# Fitting a nanobody to a bacterial peptidase M15A domain

How does a binder cover a surface where charged and oily side chains sit side by side? Carboxylates give up their water reluctantly unless offered polar partners, while nonpolar groups favor close packing. This site, on a bacterial peptidase M15A C-terminal domain-containing protein, presents both.

Target: MITVNDYFMGRREQHPLALTPDIERRAERTVSVVNALLAKAMADGIHPVRNPNTGSAVSSGWRPPAINAATSGAAVNSRHMTGEAVDLYDPDGDIDDWLLSPNGQAALASVGLWMEHPSATKGWAHLQTVPPRSRNRVFYP

Starting nanobody: QVQLVESGGALVQPGGSLRLSCAASGFTLSTLNVRWYRQAPGKEREWVAGMFVLGGVPSYEDSVKGRFTISRDDARNTVYLQMNSLKPEDTAVYYCNVRYGRRYWGQGTQVTVSS

Predicted complex (target, then binder):
């Protein structure tokens, strides 16, 4: 399970002028629906792994503008900036493999999450609360 | 009985080609993500290539892109890694794996590129 503090990664304190009430509200919802998904994953034997660099299962949570601009490969209008996306640490691809299974796809639909295809997410699993333009459950950057 | 067996490793000269096979029994590879890894002596295991379900093109580690091709034969329940333009740095034990309830690895197949 992840916490709201895990999601913000100390960045609220470091970038207070980038934080808005809307971002806080979206982040709380993102944490809530991701934990609902993770509960289903754990019932199927998928156990989140702690990222040694971040200290939690979150590899990247909220990205204020300066952090997003410094993040290699990040989109200019990333859903991480709005509090609507999370990257979970996934070093062996266990989360991504489960997400692509029938049970994982059903779980994503039931909680209202969309995933980036694992071909683009080596070492992490990307989840967001907003559908991509394609509206496909699994999308490409 | 669930089993994953790699084969096709050999000694080849630089510039040569090999095709590795990853044959499965007890489960259907076409419904699973299949990844190739390699481990050279004294080094950490590294990801090489992946073939994924629900669309997407196969993906490759940068140093093998354009030289290696992952493919699948559903009738034989087998995934292949075609390796062209082999270099000494490609010398390693090659493993495939899948997740089916838990992660399964094959025994590995040795590829040696040397003159």
């Amino acid at each position: 399970m992840i916490t709201v503090n895990d999601y913000f990664m100390g960045r609220r304190e470091q970038h207070p002028l980038a934080l808005t009430p809307d971002i806080e509200r979206r982040a709380e919802r993102t944490v809530s629906v991701v934990n609902a998904l993770l509960a289903k994953a754990m019932a199927d034997g998928i156990h989140p792994v702690r990222n040694p660099n971040t200290g939690s299962a979150v590899s990247s949570g909220w990205r204020p503008p300066a952090i997003n601009a410094a993040t290699s490969g990040a989109a200019v209008n990333s859903r991480h900036m709005t509090g609507e996306a999370v990257d979970l640490y996934d070093p062996d691809g266990d989360i991504d493999d489960w997400l692509l299974s029938p049970n994982g796809q059903a779980a994503l639909a039931s909680v209202g999450l969309w995933m980036e295809h694992p071909s683009a997410t080596k070492g992490w699993a990307h989840l967001q609360t907003v559908p991509p333009r394609s509206r496909n459950r699994v999308f490409y950057p | 009985q669930v089993q994953l067996v790699e084969s096709g490793g050999a000694l080849v000269q630089p510039g040569g080609s090999l095709r590795l096979s990853c044959a499965a029994s007890g489960f259907t590879l076409s419904t699973l993500n299949v990844r190739w890894y390699r481990q050279a002596p004294g080094k950490e295991r590294e990801w090489v290539a992946g073939m994924f379900v629900l669309g997407g093109v196969p993906s490759y580690e940068d140093s093998v892109k354009g030289r290696f091709t992952i493919s699948r034969d559903d009738a034989r329940n087998t995934v292949y890694l075609q390796m062209n333009s082999l270099k000494p740095e490609d010398t390693a034990v090659y493993y495939c794996n899948v997740r089916y309830g838990r992660r399964y690895w094959g025994q590995g197949t040795q590829v040696t590129v040397s003159s």

Numbering runs sequentially along each chain, not by an antibody scheme. All structures and binding effects here come from computation, not experiment. Every mutation is in the nanobody, and each variant is built from and compared with the reference, the best design so far.

## CDR3 and CDR2 on either side of the site

Is Arg99→Phe with Gly101→Lys, both in CDR3, tolerated without loss of affinity?

Prediction: Yes, and affinity even improves greatly. Arg99 lies against the target's Ile46, Asp94 and Asp97, forming a salt bridge with Asp94. Phe99 gives up that bridge, keeps Ile46 and Asp97, and reaches the target's Trp98. A ring plausibly suits these nonpolar neighbors better than a charge does. Lys101 only grazes the target's Asp44, where glycine has no steady contact. This variant cannot divide the credit, and both mutations enter the reference.

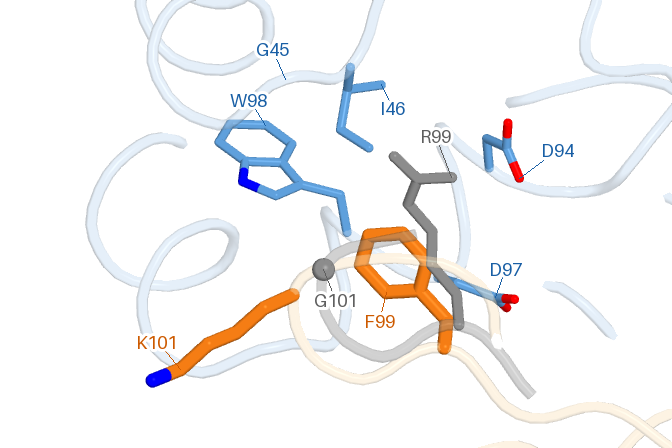
Arg99→Phe and Gly101→Lys near the target's Ile46, Asp94, Asp97 and Trp98, with old side chains gray, new ones orange and target residues blue. Here and below, any dashes link polar atoms that lie close in one sampled model; the description keeps to bonds found in a majority of the models.

Would Phe52→Tyr in CDR2 with Arg103→Lys in CDR3 bind less well than the reference?

Prediction: Yes, far less well. No reliable binding mode emerges. Phe52 rests on the target's His117, Pro118 and Ser119, while Arg103 pairs with its Asp94 and Asp97 and hydrogen-bonds to its Asp92 backbone. The added hydroxyl may not fit, or lysine may fail to span as many partners as arginine.

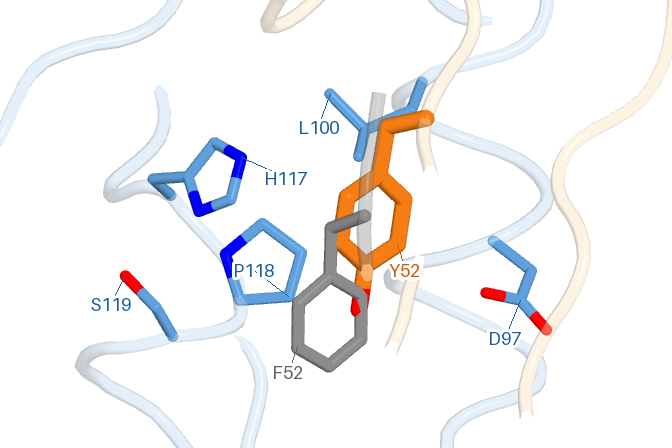
Phe52→Tyr beside the target's Leu100, His117, Pro118 and Ser119.

What is the expected affinity change for Leu54→Phe in CDR2?

Prediction: A decrease. Like leucine, phenylalanine touches the target's Leu100 and Gln105 and makes a backbone hydrogen bond to Tyr140. It also reaches Val138, so the contacts do not explain the loss. Leu54 stays.

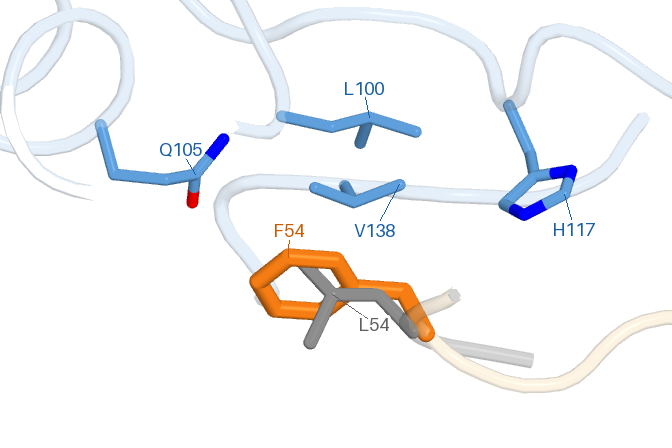
Leu54→Phe among the target's Leu100, Gln105, His117 and Val138.

Is Gly56→Val in CDR2 with Phe99→Lys likely to make the binder stickier?

Prediction: No, likely much less sticky. The model finds no convincing placement. In the reference, Gly56 makes a backbone hydrogen bond to the target's Tyr140, and branched valine could restrict that loop. Lysine meanwhile puts a charge where Phe99 meets the target's Ile46 and Trp98. Either could be responsible.

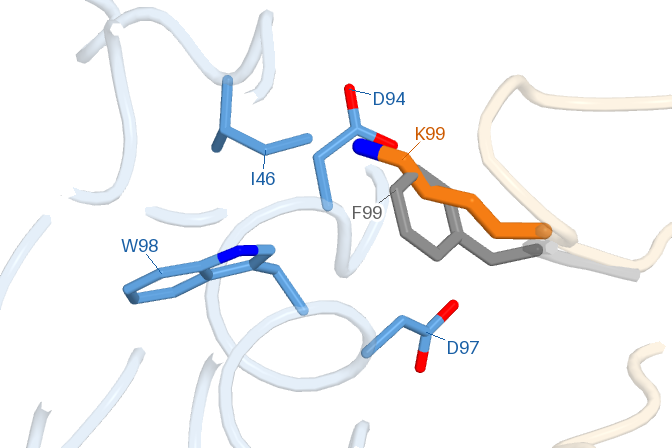
Phe99→Lys, overlaid on the reference pose, near the target's Ile46, Asp94, Asp97 and Trp98.

If we swap in Gly55→Leu in CDR2 and Arg103→Tyr, does the binder hold on any differently?

Prediction: Yes, it loses much of its hold. Its position on the target becomes uncertain. Leucine may disturb the backbone hydrogen bond from Gly55 to the target's His117, and neutral tyrosine cannot reproduce Arg103's salt bridges to the target's Asp94 and Asp97.

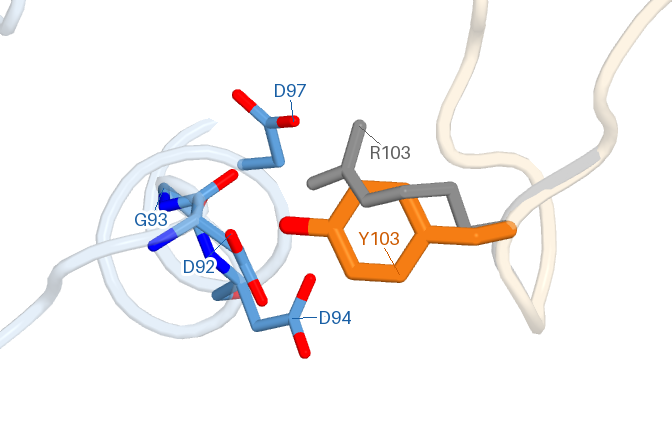
Arg103→Tyr, overlaid on the reference pose, near the target's Asp92, Gly93, Asp94 and Asp97.

## The patch around the target's Pro118

Is Phe52→Glu tolerated without loss of affinity?

Prediction: No, the loss is large. No dependable pose remains, and this time a single mutation is responsible. Glutamate probably cannot replace the flat ring against the target's His117, Pro118 and Ser119, and burying its charge would be costly.

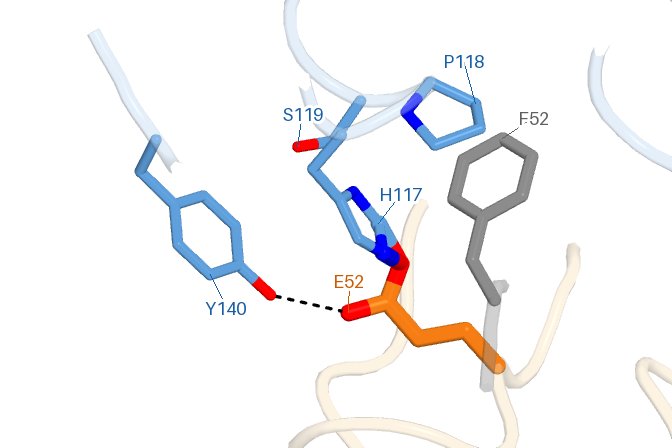
Phe52→Glu by the target's His117, Pro118, Ser119 and Tyr140.

Would Phe52→Asn with Phe99→Arg bind less well than the reference?

Prediction: Yes, much less well. The complex cannot be modelled with confidence. Polar side chains replace both the ring on the target's Pro118 and the ring beside its Trp98. The starting design binds in the model with Arg99, which casts suspicion on Asn52 without isolating it.

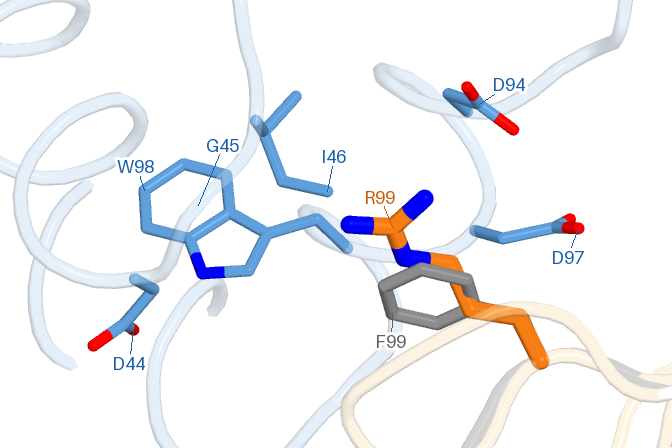
Phe99→Arg, overlaid on the reference pose, near the target's Ile46, Asp94, Asp97 and Trp98.

## CDR2 and the neighboring framework

What is the expected affinity change for Pro58→Leu in CDR2?

Prediction: An increase. Neither residue touches the target steadily, but contacts shift elsewhere. Framework Tyr37 gains a hydrogen bond to the target's Pro91 backbone and packs against its Asp92, which also forms a salt bridge with framework Arg45. The binder's Val53 loses the target's Leu100 and His117, and its Asn33 stops packing against Asp97. Removing proline's backbone constraint may let the nanobody settle differently. Leu58 joins the reference.

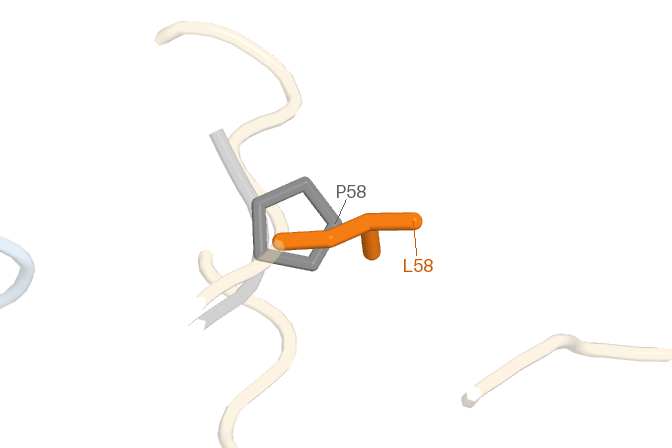
Pro58→Leu, with no target residue near enough to be drawn.

Is Leu54→Tyr with Ser59→Tyr, both in CDR2, likely to make the binder stickier?

Prediction: Yes, likely stickier. In this reference, Leu54 touches the target's His117 and Val138, with a backbone hydrogen bond to His117. Tyr54 keeps these and adds Leu100. Tyr59 gives up serine's hydrogen bond to the target's Ser119 backbone but lies against both Ser119 and Lys122.

Nearby, the binder's Glu61 gains a salt bridge to that lysine, its Trp47 replaces its Tyr60 as the lysine's backbone hydrogen-bond partner, and its Phe52 reaches the target's Leu100. Broader packing may explain the gain, though neither tyrosine is tested alone. Both are carried forward.

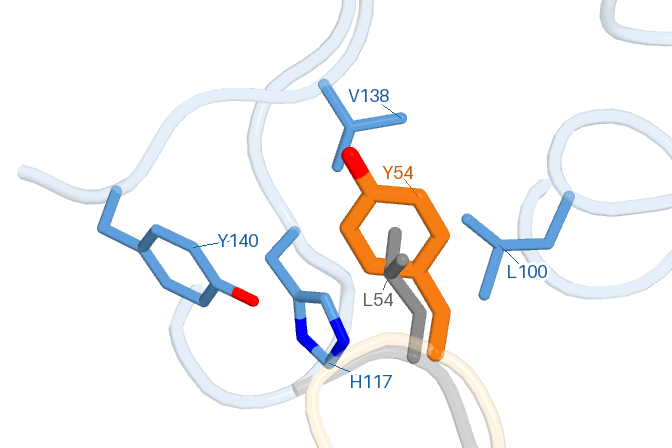
Leu54→Tyr among the target's Leu100, His117, Val138 and Tyr140.

## Contacts around the target's Asp97, His117 and Lys122

If we swap in Arg35→Ala in CDR1 and Val57→Ser in CDR2, does the binder hold on any differently?

Prediction: Yes, its hold weakens sharply. No trustworthy pose is found. Alanine cannot make Arg35's salt bridge with the target's Asp97, and serine offers less nonpolar surface than Val57 to the target's His117 and Tyr140. The two costs cannot be separated.

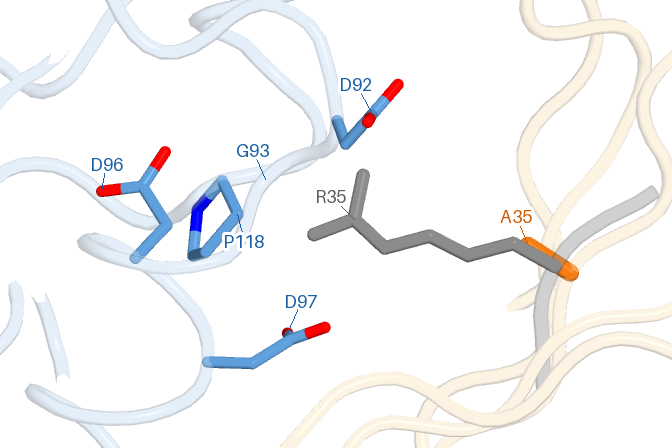
Arg35→Ala, overlaid on the reference pose, near the target's Asp92, Asp96, Asp97 and Pro118.

Is Phe52→Trp with Phe99→Leu tolerated without loss of affinity?

Prediction: No, affinity falls steeply. Trp52 keeps only the target's Leu100, losing His117, Pro118 and Ser119. Leu99 retains Phe99's partners and adds the target's Asp94. Some hydrogen bonds rearrange, and the binder loses both the Arg45 salt bridge and the Trp47 backbone bond. The larger ring may be displacing the binder, although leucine could contribute.

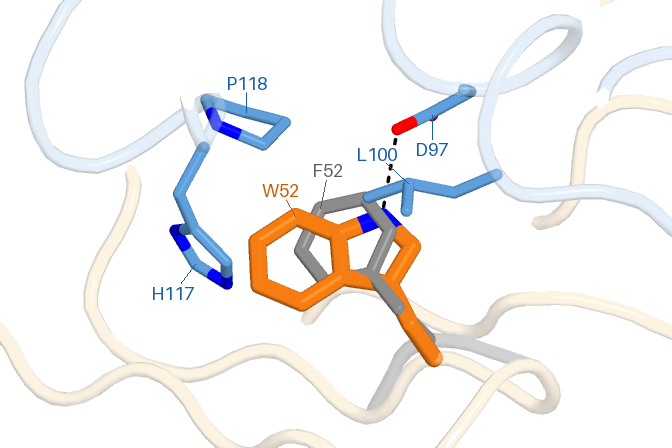
Phe52→Trp, with the reference binder overlaid on the new pose, near the target's Asp97, Leu100, His117 and Pro118.

Would Tyr59→Asp bind less well than the reference?

Prediction: Yes, far less well. Aspartate still touches the target's Ser119 and even forms a salt bridge with Lys122, but no longer packs along that lysine. The binder's Trp47 also loses its backbone bond to Lys122, Phe52 loses the target's Leu100, and Tyr54 stops packing on His117. The new ion pair apparently cannot make up for the ring and the contacts it supports.

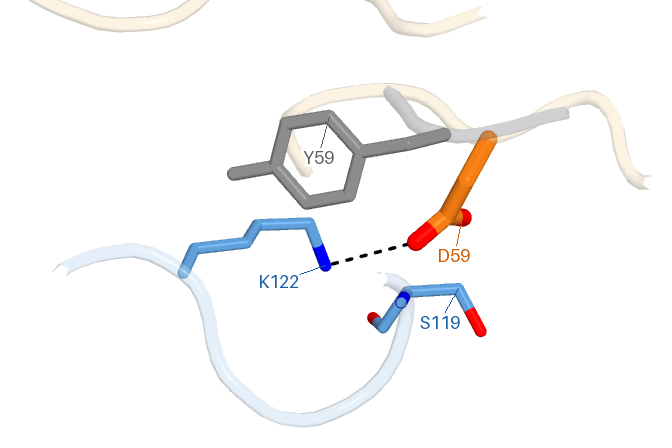
Tyr59→Asp beside the target's Ser119 and Lys122.

## Side chains facing the target's Leu100 and Trp98

What is the expected affinity change for Tyr54→Phe with Phe99→Val?

Prediction: A large decrease. The model settles on no clear pose. Position 54 loses only a hydroxyl, which has no identified hydrogen bond, since Tyr54 bonds to the target's His117 through backbone. Valine may be too short to cover the target's Ile46 and Trp98. Phe54 also fares poorly earlier, so neither mutation can be cleared.

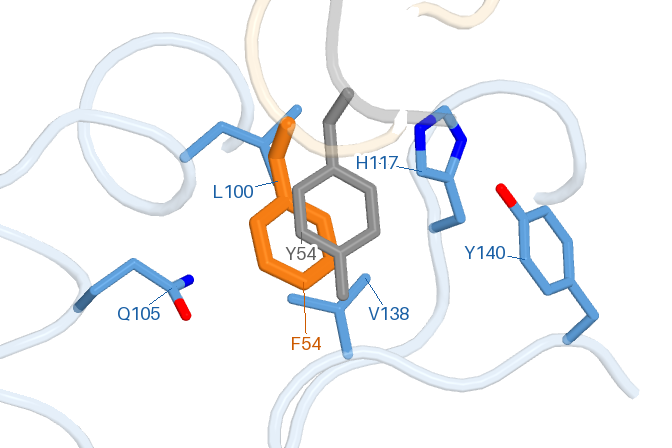
Tyr54→Phe among the target's Leu100, Gln105, His117, Val138 and Tyr140.

Is Phe52→Gln likely to make the binder stickier?

Prediction: No, likely far less sticky. Again the binding mode is unresolved. Glutamine is neutral, so charge alone is unlikely to explain the glutamate result. The target's Leu100, His117, Pro118 and Ser119 seem to favor a nonpolar ring of phenylalanine's dimensions.

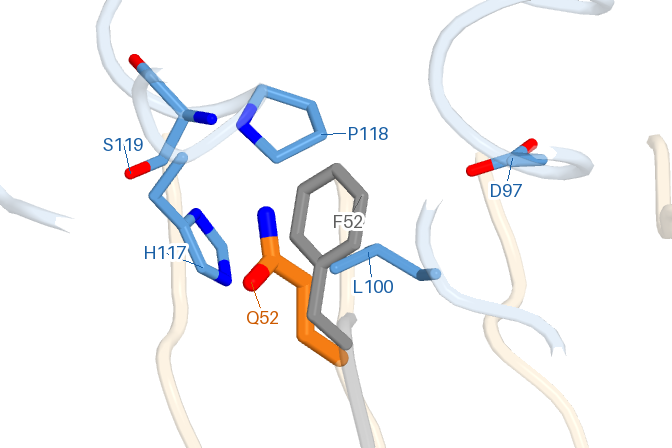
Phe52→Gln, overlaid on the reference pose, near the target's Leu100, His117, Pro118 and Ser119.

If we swap in Phe99→Arg alone, does the binder hold on any differently?

Prediction: Yes, it holds far more weakly. Arginine restores the salt bridge with the target's Asp94 but loses Trp98, and the binder's Tyr54 stops packing on the target's His117. With Lys101 still present, this reversal isolates the value of Phe99 and suggests that it drives much of the first variant's gain.

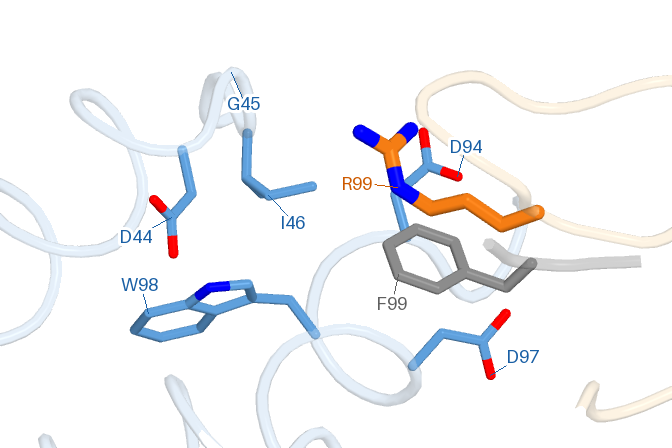
Phe99→Arg near the target's Ile46, Asp94, Asp97 and Trp98.

## The whole interface

The best design carries Leu54→Tyr, Pro58→Leu, Ser59→Tyr, Arg99→Phe and Gly101→Lys. It is predicted to bind far better than the start, with a confidently modelled interface.

Final nanobody: QVQLVESGGALVQPGGSLRLSCAASGFTLSTLNVRWYRQAPGKEREWVAGMFVYGGVLYYEDSVKGRFTISRDDARNTVYLQMNSLKPEDTAVYYCNVFYKRRYWGQGTQVTVSS

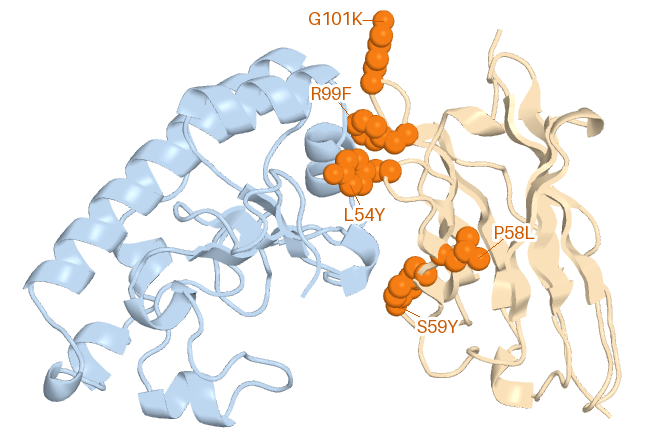
The final complex, with the target pale blue, the binder pale orange and the side chains that differ from the start as orange spheres.

The predictions favor rings on the target's nonpolar surfaces: Phe99 against Ile46 and Trp98, Phe52 against Leu100, His117 and Pro118, and Tyr59 along Ser119 and Lys122. Tyr54 covers the target's Leu100, His117 and Val138, though its individual benefit is uncertain. Leucine is favored over proline at binder position 58, apparently indirectly.

Polar partners complete the modelled interface. The binder's Arg35, Arg103 and Asn33 meet the target's Asp97, with Arg103 also reaching Asp94. Its Arg45 and Tyr37 engage Asp92, and its Glu61 and Trp47 engage Lys122. Keeping Arg35, Gly55, Gly56, Val57 and Arg103 is prudent, although each is changed only alongside another mutation.

Above all, the predictions argue against polar replacements for Phe52, probably against enlarging it, and against trading the rings at 59 or 99 for a salt bridge, even with an opposite charge within reach.